# Antibody Fv mutations against a Microbacteriaceae nucleotidyltransferase domain-containing protein

Target sequence: MRTQSPLSVITPTVDGDVLAVLARADQAFTISEIRSLVGGRSPEGIRRALARLADEGIVLTQVAGRTALYRLNRDHLAAPSVIALAHLSETLLERLVAELQGWRERPVYAALFGSAARRDMHAASDLDLFLLQPDDHSEDWDEQVATLVRRARGWTGNDPRVLQLAESDARDAAAEDPVLQSVADEGVPLVGAPGAFRRLIGAR

Starting Fv (heavy chain H: and light chain L:, each numbered sequentially): VH: QVQLQQSGPGLVKPSGTLSLTCAVSGASILDFHFLSWVRQSPGRGLEWIGGIYVSGSTNYSPSLKSRVTMSVDQPKNQFSLHLTSVTAADTAVYYCARRTFLITYWGQGTLVTVSS VL: DIQLTQSPSSLSVSVGDRVTITCRASQALNVFLAWYQQKPGKAPKLLLYAIDSLESGVPSRFSGSGSGTDFTLTISSLQPEDFATYYCQHKFKEWFFGGGTKVEIK

This is the structural model for those sequences.
Amino acid sequence: MRTQSPLSVITPTVDGDVLAVLARADQAFTISEIRSLVGGRSPEGIRRALARLADEGIVLTQVAGRTALYRLNRDHLAAPSVIALAHLSETLLERLVAELQGWRERPVYAALFGSAARRDMHAASDLDLFLLQPDDHSEDWDEQVATLVRRARGWTGNDPRVLQLAESDARDAAAEDPVLQSVADEGVPLVGAPGAFRRLIGAR
Amino acid sequence: QVQLQQSGPGLVKPSGTLSLTCAVSGASILDFHFLSWVRQSPGRGLEWIGGIYVSGSTNYSPSLKSRVTMSVDQPKNQFSLHLTSVTAADTAVYYCARRTFLITYWGQGTLVTVSS
Amino acid sequence: DIQLTQSPSSLSVSVGDRVTITCRASQALNVFLAWYQQKPGKAPKLLLYAIDSLESGVPSRFSGSGSGTDFTLTISSLQPEDFATYYCQHKFKEWFFGGGTKVEIK
């Protein structure tokens, strides 16, 4: 699963990327606007994808002056499913929060970081998770992490990588560790206060 | 610019049905992860009524679940609240809301009075 | 079922005072804790989300802190426009609100 290209789990084609763009807003787009939002695709490739999707009726075409405009056909029976697929990244974040909320030994801070948080994943990208441990954690911690990793692998098909540090170790390592700065700058918070974490590591 | 505009009658008779609609402008209703209704009364404060996911799945407050339905009207870009068997205790300001992962945005509010 | 207990229920304060409002949860919360300001006849206005993240356009005199079950909203130096009612909220699949704290002029 790639958070920036969620339909790639079903179709790793231009069609999926175009559908993801059209599914996130009920408006008409020019090919130029779609290309800007998709990135890395030729105008010809996008035009051909739009033609195929229009033949299936999932994309509507309209003309405004000399410009062709394209939108998702939200009356199509497939539209709710396409929109749900376009929101897989939000679903992932909610599942991660729910898992961590169920822990007996909760992290002081937790975040999704790396390429998943930046929304620039590749097919082989890891799912990077940061966990700030309490200094006095027990063996329950290791079991909880193992369960999270197994579940996140099942949900996404990605390889979860957990960076974990005790609170005191993070404080000692903080100002010059580029990974901790990446967590602070780009991380999506799941547990704990982002401002408190930034102060802990001296990231201001 | 995305806006939430509420409509519906401000007066409902006891034992009747409270019906409110929230119209979205500037974006599709399907662009939101979760759409919700909240009410506020002097005796109860802010109370969550329930919500509807973009998938069509609903989640209702346990205390109101037996009397609540919510729906999405995609062609009209609207979502609606229906609360049945109302009493004076249902008199409140009703808000529609939309949610991103971290942030909630609110409509303007509608006072609904349950009175004979 | 999560219950949020705000304290105090009301405050009498002067401009320039430091204000502290607490929100206590019946069980440990996740990141989805928010604070709202509400003035009479208006919808709630978001101040803070994710426990201590400041919403765009909100003055830096507002700050949040807390973890687990105990959370705090602080106004470092109260301004005349800050007289209002303040609510904490926990949101995930279900939404829960605190009872509110009314901040009044002394």

All structures and all effects on binding came from computation, not from measurement.

## Heavy-chain loops and the target's helices

Trial 1 introduced H:p.His33Lys, L:p.Phe32Ile and L:p.Ile51Met into the starting template. H:His33 had touched target Glu90 and hydrogen-bonded to Glu94, L:Phe32 had met Val97, and L:Ile51 had covered Gly192 and Ala193. The set was predicted to be very harmful. No reliable pose emerged, leaving the cause unresolved.

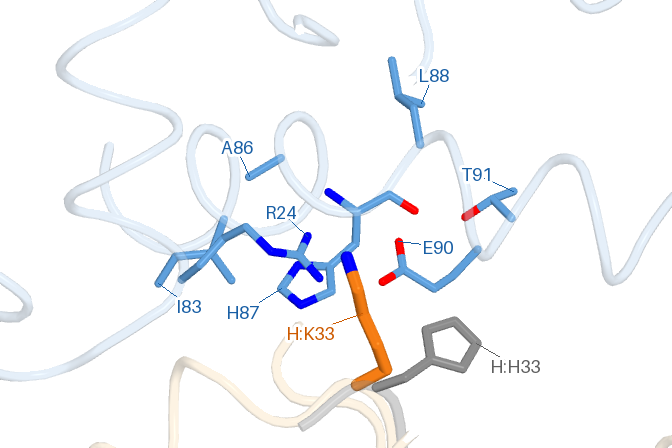
H:p.His33Lys is overlaid on the template pose near target His87 and Glu90, with the old side chain gray, the new orange and the target blue. In every panel, a dashed line is a polar contact in that particular model; only those that persist from model to model count as bonds in the text.

Trial 2 combined H:p.Phe101His, H:p.Leu102Phe and L:p.Ser53Asp. H:Phe101 had rested against target Leu93, Glu94, Val97 and Val188, while the other two grazed Pro189 and Pro194, respectively. Predictions rated this very harmful. The complex could not be placed confidently; polar histidine may have suited the largely hydrophobic patch poorly.

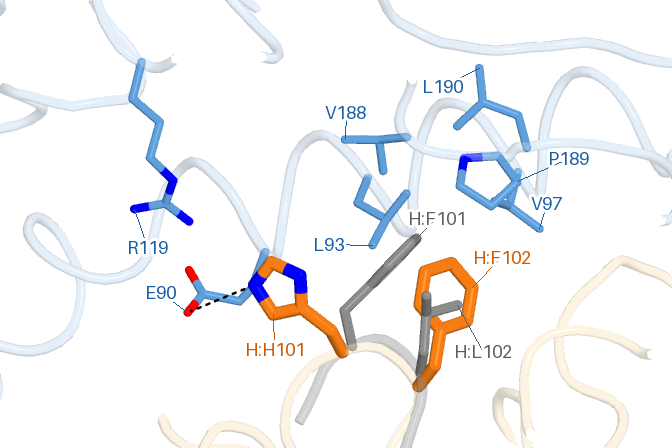
H:p.Phe101His and H:p.Leu102Phe appear with target Leu93, Val97 and Val188–Leu190.

Trial 3 paired H:p.Ala27Gly, which had brushed target Asp26 as alanine, with H:p.Leu30Pro, where leucine had contacted Ile83. This too was predicted to be very harmful. The pose was uncertain, but flexible glycine and restrictive proline could both have disturbed CDR-H1.

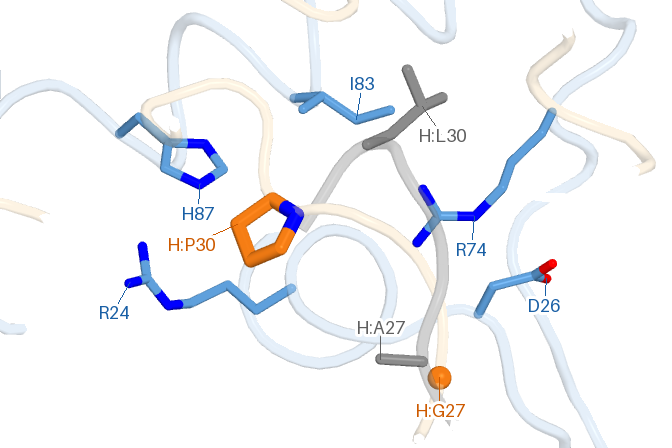
H:p.Ala27Gly and H:p.Leu30Pro are overlaid on the template pose near target Asp26 and Ile83.

Trial 4 tested H:p.Leu30Val, H:p.Tyr53Phe and H:p.Leu102Arg. The old residues had met target Ile83 and, marginally, Glu94 and Pro189, respectively. A very harmful effect was predicted. Without a dependable pose, the shorter side chain, lost hydroxyl and added charge all remained possible causes.

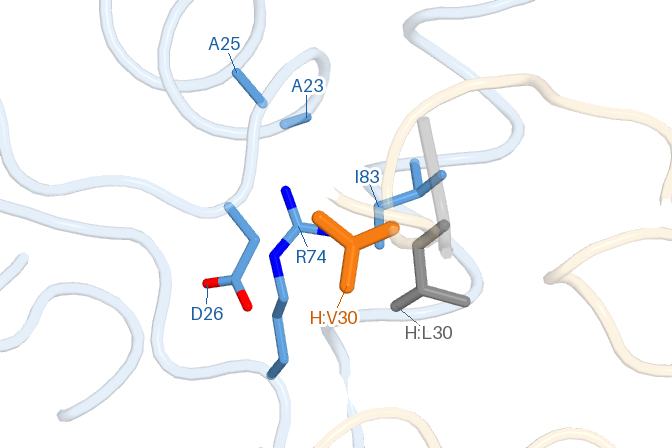
H:p.Leu30Val is superposed on the template pose beside target Arg74 and Ile83.

Trial 5 comprised H:p.His33Phe, H:p.Ser57Ala and H:p.Ile103Val. Only H:His33 had made steady contacts, with target Glu90 and Glu94. The set was predicted to be helpful and became the template. H:Phe33 gave up the hydrogen bond but spread across His87, Glu90, Thr91 and Glu94, while the other two stayed clear of the target. H:Val54 also reached His87, H:Phe101 reached Leu190, and L:Val31 formed a backbone hydrogen bond with Leu190. Broader ring packing along the helix plausibly contributed.

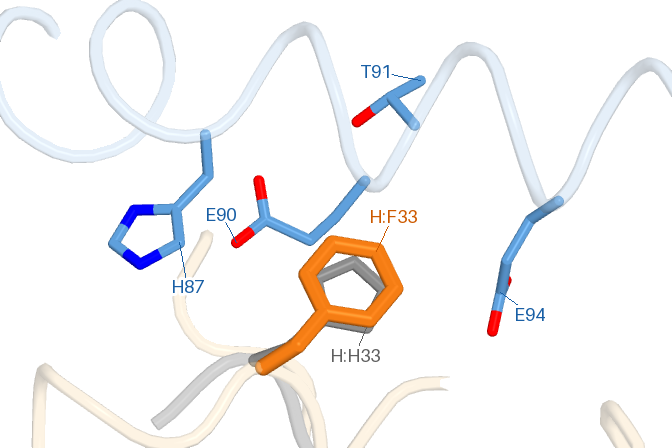
H:p.His33Phe is shown with target His87, Glu90, Thr91 and Glu94.

## The Val188–Gly192 segment and the Asp26 loop

Trial 6 brought together H:p.Ser28Asn, H:p.Leu30Ala and L:p.Val31Ile. H:Ser28 had touched target Asp26 and H:Leu30 had touched Ile83; L:Val31 had lain along Pro189 and Leu190. The combination was predicted to be very harmful. L:Ile31 extended to Val191 and Gly192 but lost the backbone bond to Leu190. H:Asn28 shifted to Ala25, and H:Ala30 retained a backbone bond to His87 without reaching Ile83. These losses may have outweighed the added surface.

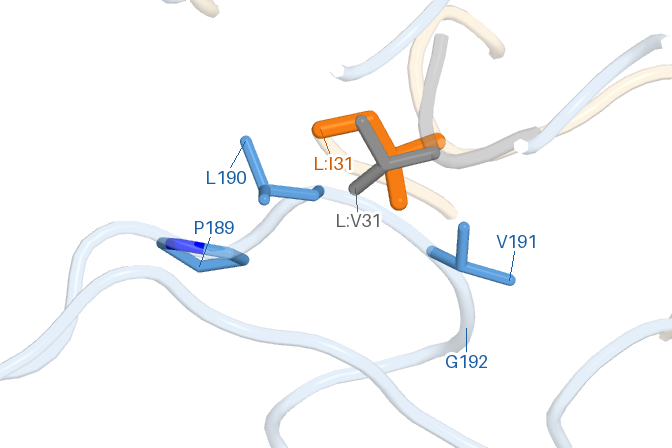
L:p.Val31Ile is shown with target Pro189–Gly192.

Trial 7 made H:p.Phe101Tyr and L:p.Lys93Pro. H:Phe101 had contacted target Leu93, Val97, Val188 and Leu190, whereas L:Lys93 had no lasting partner. Predicted to be helpful, both mutations entered the template. H:Tyr101 kept all but the Leu190 contact and hydrogen-bonded to the Pro189 backbone, probably satisfying a polar group at the edge of the hydrophobic patch. L:Pro93 made no steady contact, although an effect on loop shape was possible.

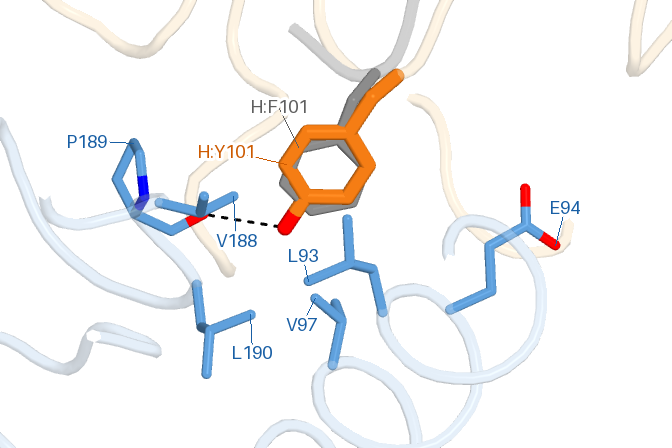
H:p.Phe101Tyr appears with target Leu93, Val97 and Val188–Leu190.

Trial 8 involved H:p.Asp31Tyr, L:p.Leu29Met and L:p.Phe32Leu. H:Asp31 had formed a salt bridge with target Arg74 and hydrogen bonds to the Ala25 and Asp26 backbone. L:Leu29 had skimmed Gln101 and Arg106, and L:Phe32 had contacted Val97. The predicted effect was helpful, and all three were carried forward. H:Tyr31 nestled against Ala23–Asp26, Arg74 and Ile83, with its backbone bonded to His87. The L:Met29 backbone bonded to Arg106, while L:Leu32 only grazed Val97. H:Ser28 exchanged its hydrogen bond to Arg74 for a backbone bond to Asp26. Extensive aromatic packing may have more than repaid the lost salt bridge.

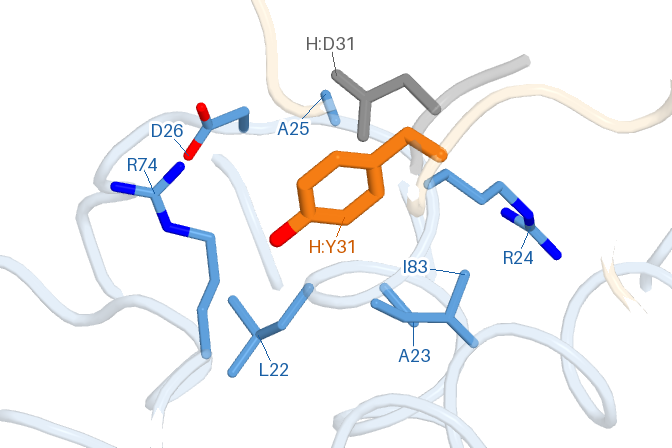
H:p.Asp31Tyr is shown with target Leu22–Asp26, Arg74 and Ile83.

Trial 9 tested H:p.Tyr101Thr, L:p.Asp52Asn and L:p.Ser53Thr. H:Tyr101 had occupied the patch around target Val97, L:Asp52 had hydrogen-bonded to the Gly195 and Ala196 backbone, and L:Ser53 had brushed Pro194. The mutations were predicted to be very harmful. No trustworthy pose resulted. Threonine was perhaps too small to replace the ring, and asparagine a weaker acceptor than aspartate.

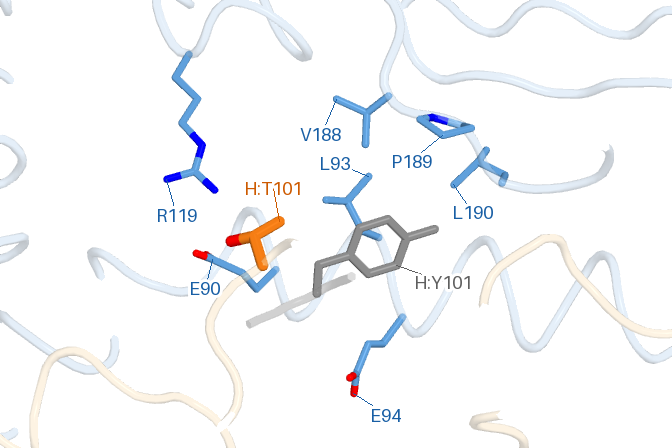
H:p.Tyr101Thr is overlaid on the template pose near target Leu93 and Val188–Leu190.

## CDR-H1 and the site around Arg74

Trial 10 paired H:p.Tyr31Phe with H:p.Phe32Arg. H:Tyr31 had spanned target Ala23–Asp26, Arg74 and Ile83, while H:Phe32 had no steady contact. Modelling rated the pair very harmful. H:Phe31 touched only Arg24 and His87, and H:Ser28 and H:Leu30 lost their contacts. H:Arg32 lay near Arg74, so charge repulsion may have displaced the loop; the missing hydroxyl could not be assessed separately.

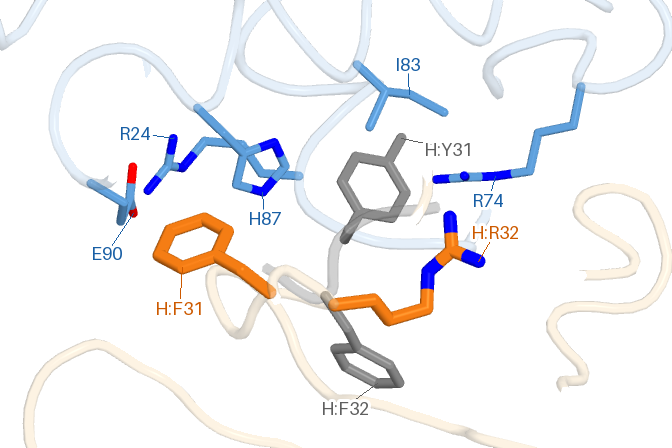
H:p.Tyr31Phe and H:p.Phe32Arg appear near target Arg24, Arg74 and His87, with the template superposed on the new pose.

Trial 11 combined H:p.Ser28Pro, H:p.Tyr31Ile and H:p.Phe33Leu. H:Ser28 had engaged target Asp26 and Arg74, H:Tyr31 the site beside them, and H:Phe33 His87, Glu90 and Glu94. The set was predicted to be harmful. H:Pro28 touched Arg24–Asp26 without the backbone bond, H:Ile31 met only Arg24 and His87, and H:Leu33 lost His87. H:Tyr53 also lost a hydrogen bond to Glu94. The aliphatic side chains probably covered these surfaces less well than rings.

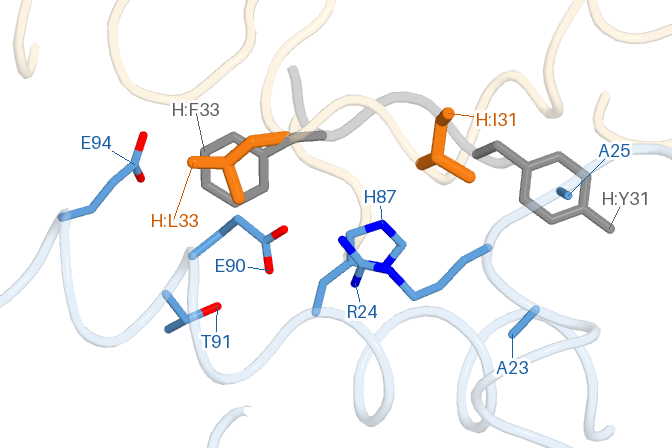
H:p.Tyr31Ile and H:p.Phe33Leu are shown with target Arg24, His87, Glu90 and Glu94.

Trial 12 joined the reversions H:p.Tyr31Asp and H:p.Tyr101Phe to L:p.Asn30Asp. The tyrosines had occupied the target's Arg74 and Val97 sites, respectively, and L:Asn30 had touched Val97 and hydrogen-bonded to Gln101. The prediction was for a very harmful change. H:Asp31 met only Ala25, H:Phe101 lacked the Pro189 bond, and L:Asp30 kept Val97 but lost its bonds to Gln101. Weakening three sites together likely accounted for this.

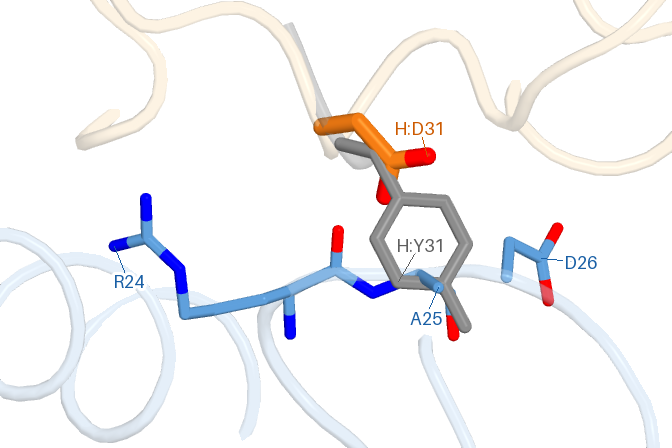
H:p.Tyr31Asp appears with target Arg24–Asp26, with the template superposed on the new pose.

Trial 13 repeated H:p.Tyr31Asp and H:p.Tyr101Phe, at the same two sites, with L:p.Phe92Leu. L:Phe92 had contacted target Val97, Ala98 and Gln101. This set was predicted to be harmful. H:Asp31 regained the Arg74 salt bridge, H:Phe101 again lacked the Pro189 bond, and L:Leu92 traded Gln101 for Glu94. The milder penalty than in trial 12 was consistent with a role for L:Asn30, without isolating it.

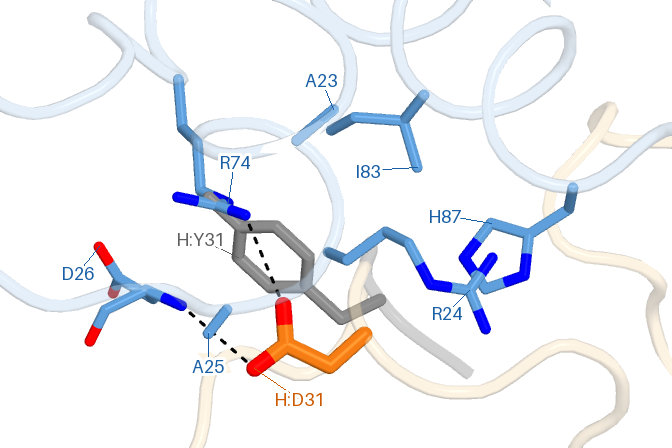
H:p.Tyr31Asp is shown with target Ala23–Asp26, Arg74, Ile83 and His87.

Trial 14 paired H:p.Tyr31Asp with H:p.Phe33Arg, replacing rings that had lain against target Ala23–Asp26 and the His87–Glu94 helix face. A harmful outcome was predicted. H:Asp31 formed a salt bridge with Arg74, and H:Arg33 formed one with Glu94 and hydrogen-bonded to Thr91. However, H:Tyr53 and H:Val54 lost their links to Glu94 and His87. Ion pairs, which are costly to desolvate, apparently did not make up for the lost packing.

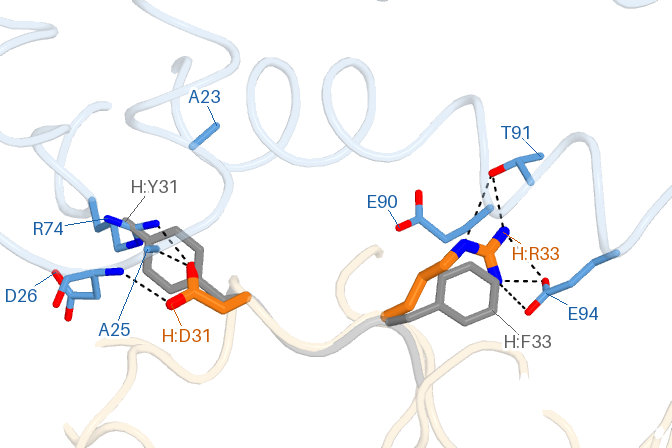
H:p.Tyr31Asp and H:p.Phe33Arg appear with target Asp26, Arg74, Thr91 and Glu94.

## The whole interface

The best design was the template from trial 8, carrying the mutations of trials 5, 7 and 8. It had a confidently modelled interface and was predicted to bind far better than the starting Fv.

Final Fv: VH: QVQLQQSGPGLVKPSGTLSLTCAVSGASILYFFFLSWVRQSPGRGLEWIGGIYVSGATNYSPSLKSRVTMSVDQPKNQFSLHLTSVTAADTAVYYCARRTYLVTYWGQGTLVTVSS VL: DIQLTQSPSSLSVSVGDRVTITCRASQAMNVLLAWYQQKPGKAPKLLLYAIDSLESGVPSRFSGSGSGTDFTLTISSLQPEDFATYYCQHKFPEWFFGGGTKVEIK

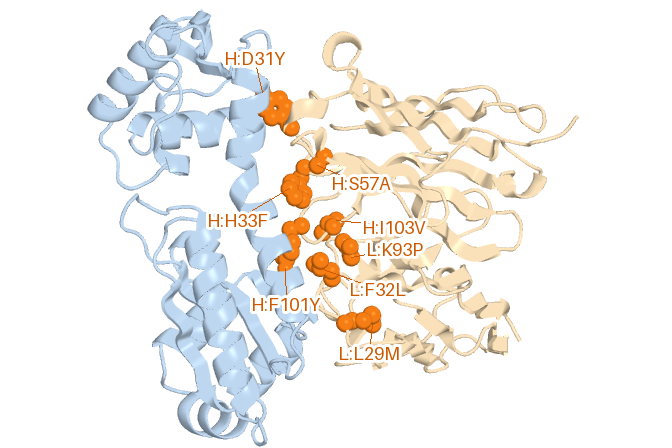
The final complex is shown with the target pale blue, the Fv pale orange and the side chains that differ from the start as orange spheres.

Although no trial isolated a single mutation, the predictions favored three heavy-chain aromatics: H:Tyr31 between the target's Ala23–Asp26 stretch, Arg74 and Ile83; H:Phe33 along His87–Glu94; and H:Tyr101 on Leu93, Val97 and Val188, bonded to the Pro189 backbone. Hydrophobic support came from H:Leu30 on Ile83, L:Phe92 on Val97 and Ala98, and L:Val31 along Pro189–Val191. Polar anchors included small H:Ser28 at Asp26, neutral L:Asn30 at Gln101 and acidic L:Asp52 at the Gly195–Ala196 backbone.

The predictions disfavored designs that replaced these aromatics with aliphatic or charged residues, even where salt bridges formed. They also argued against shortening H:Leu30, sacrificing backbone hydrogen bonds for extra bulk, or placing a positive charge beside target Arg74.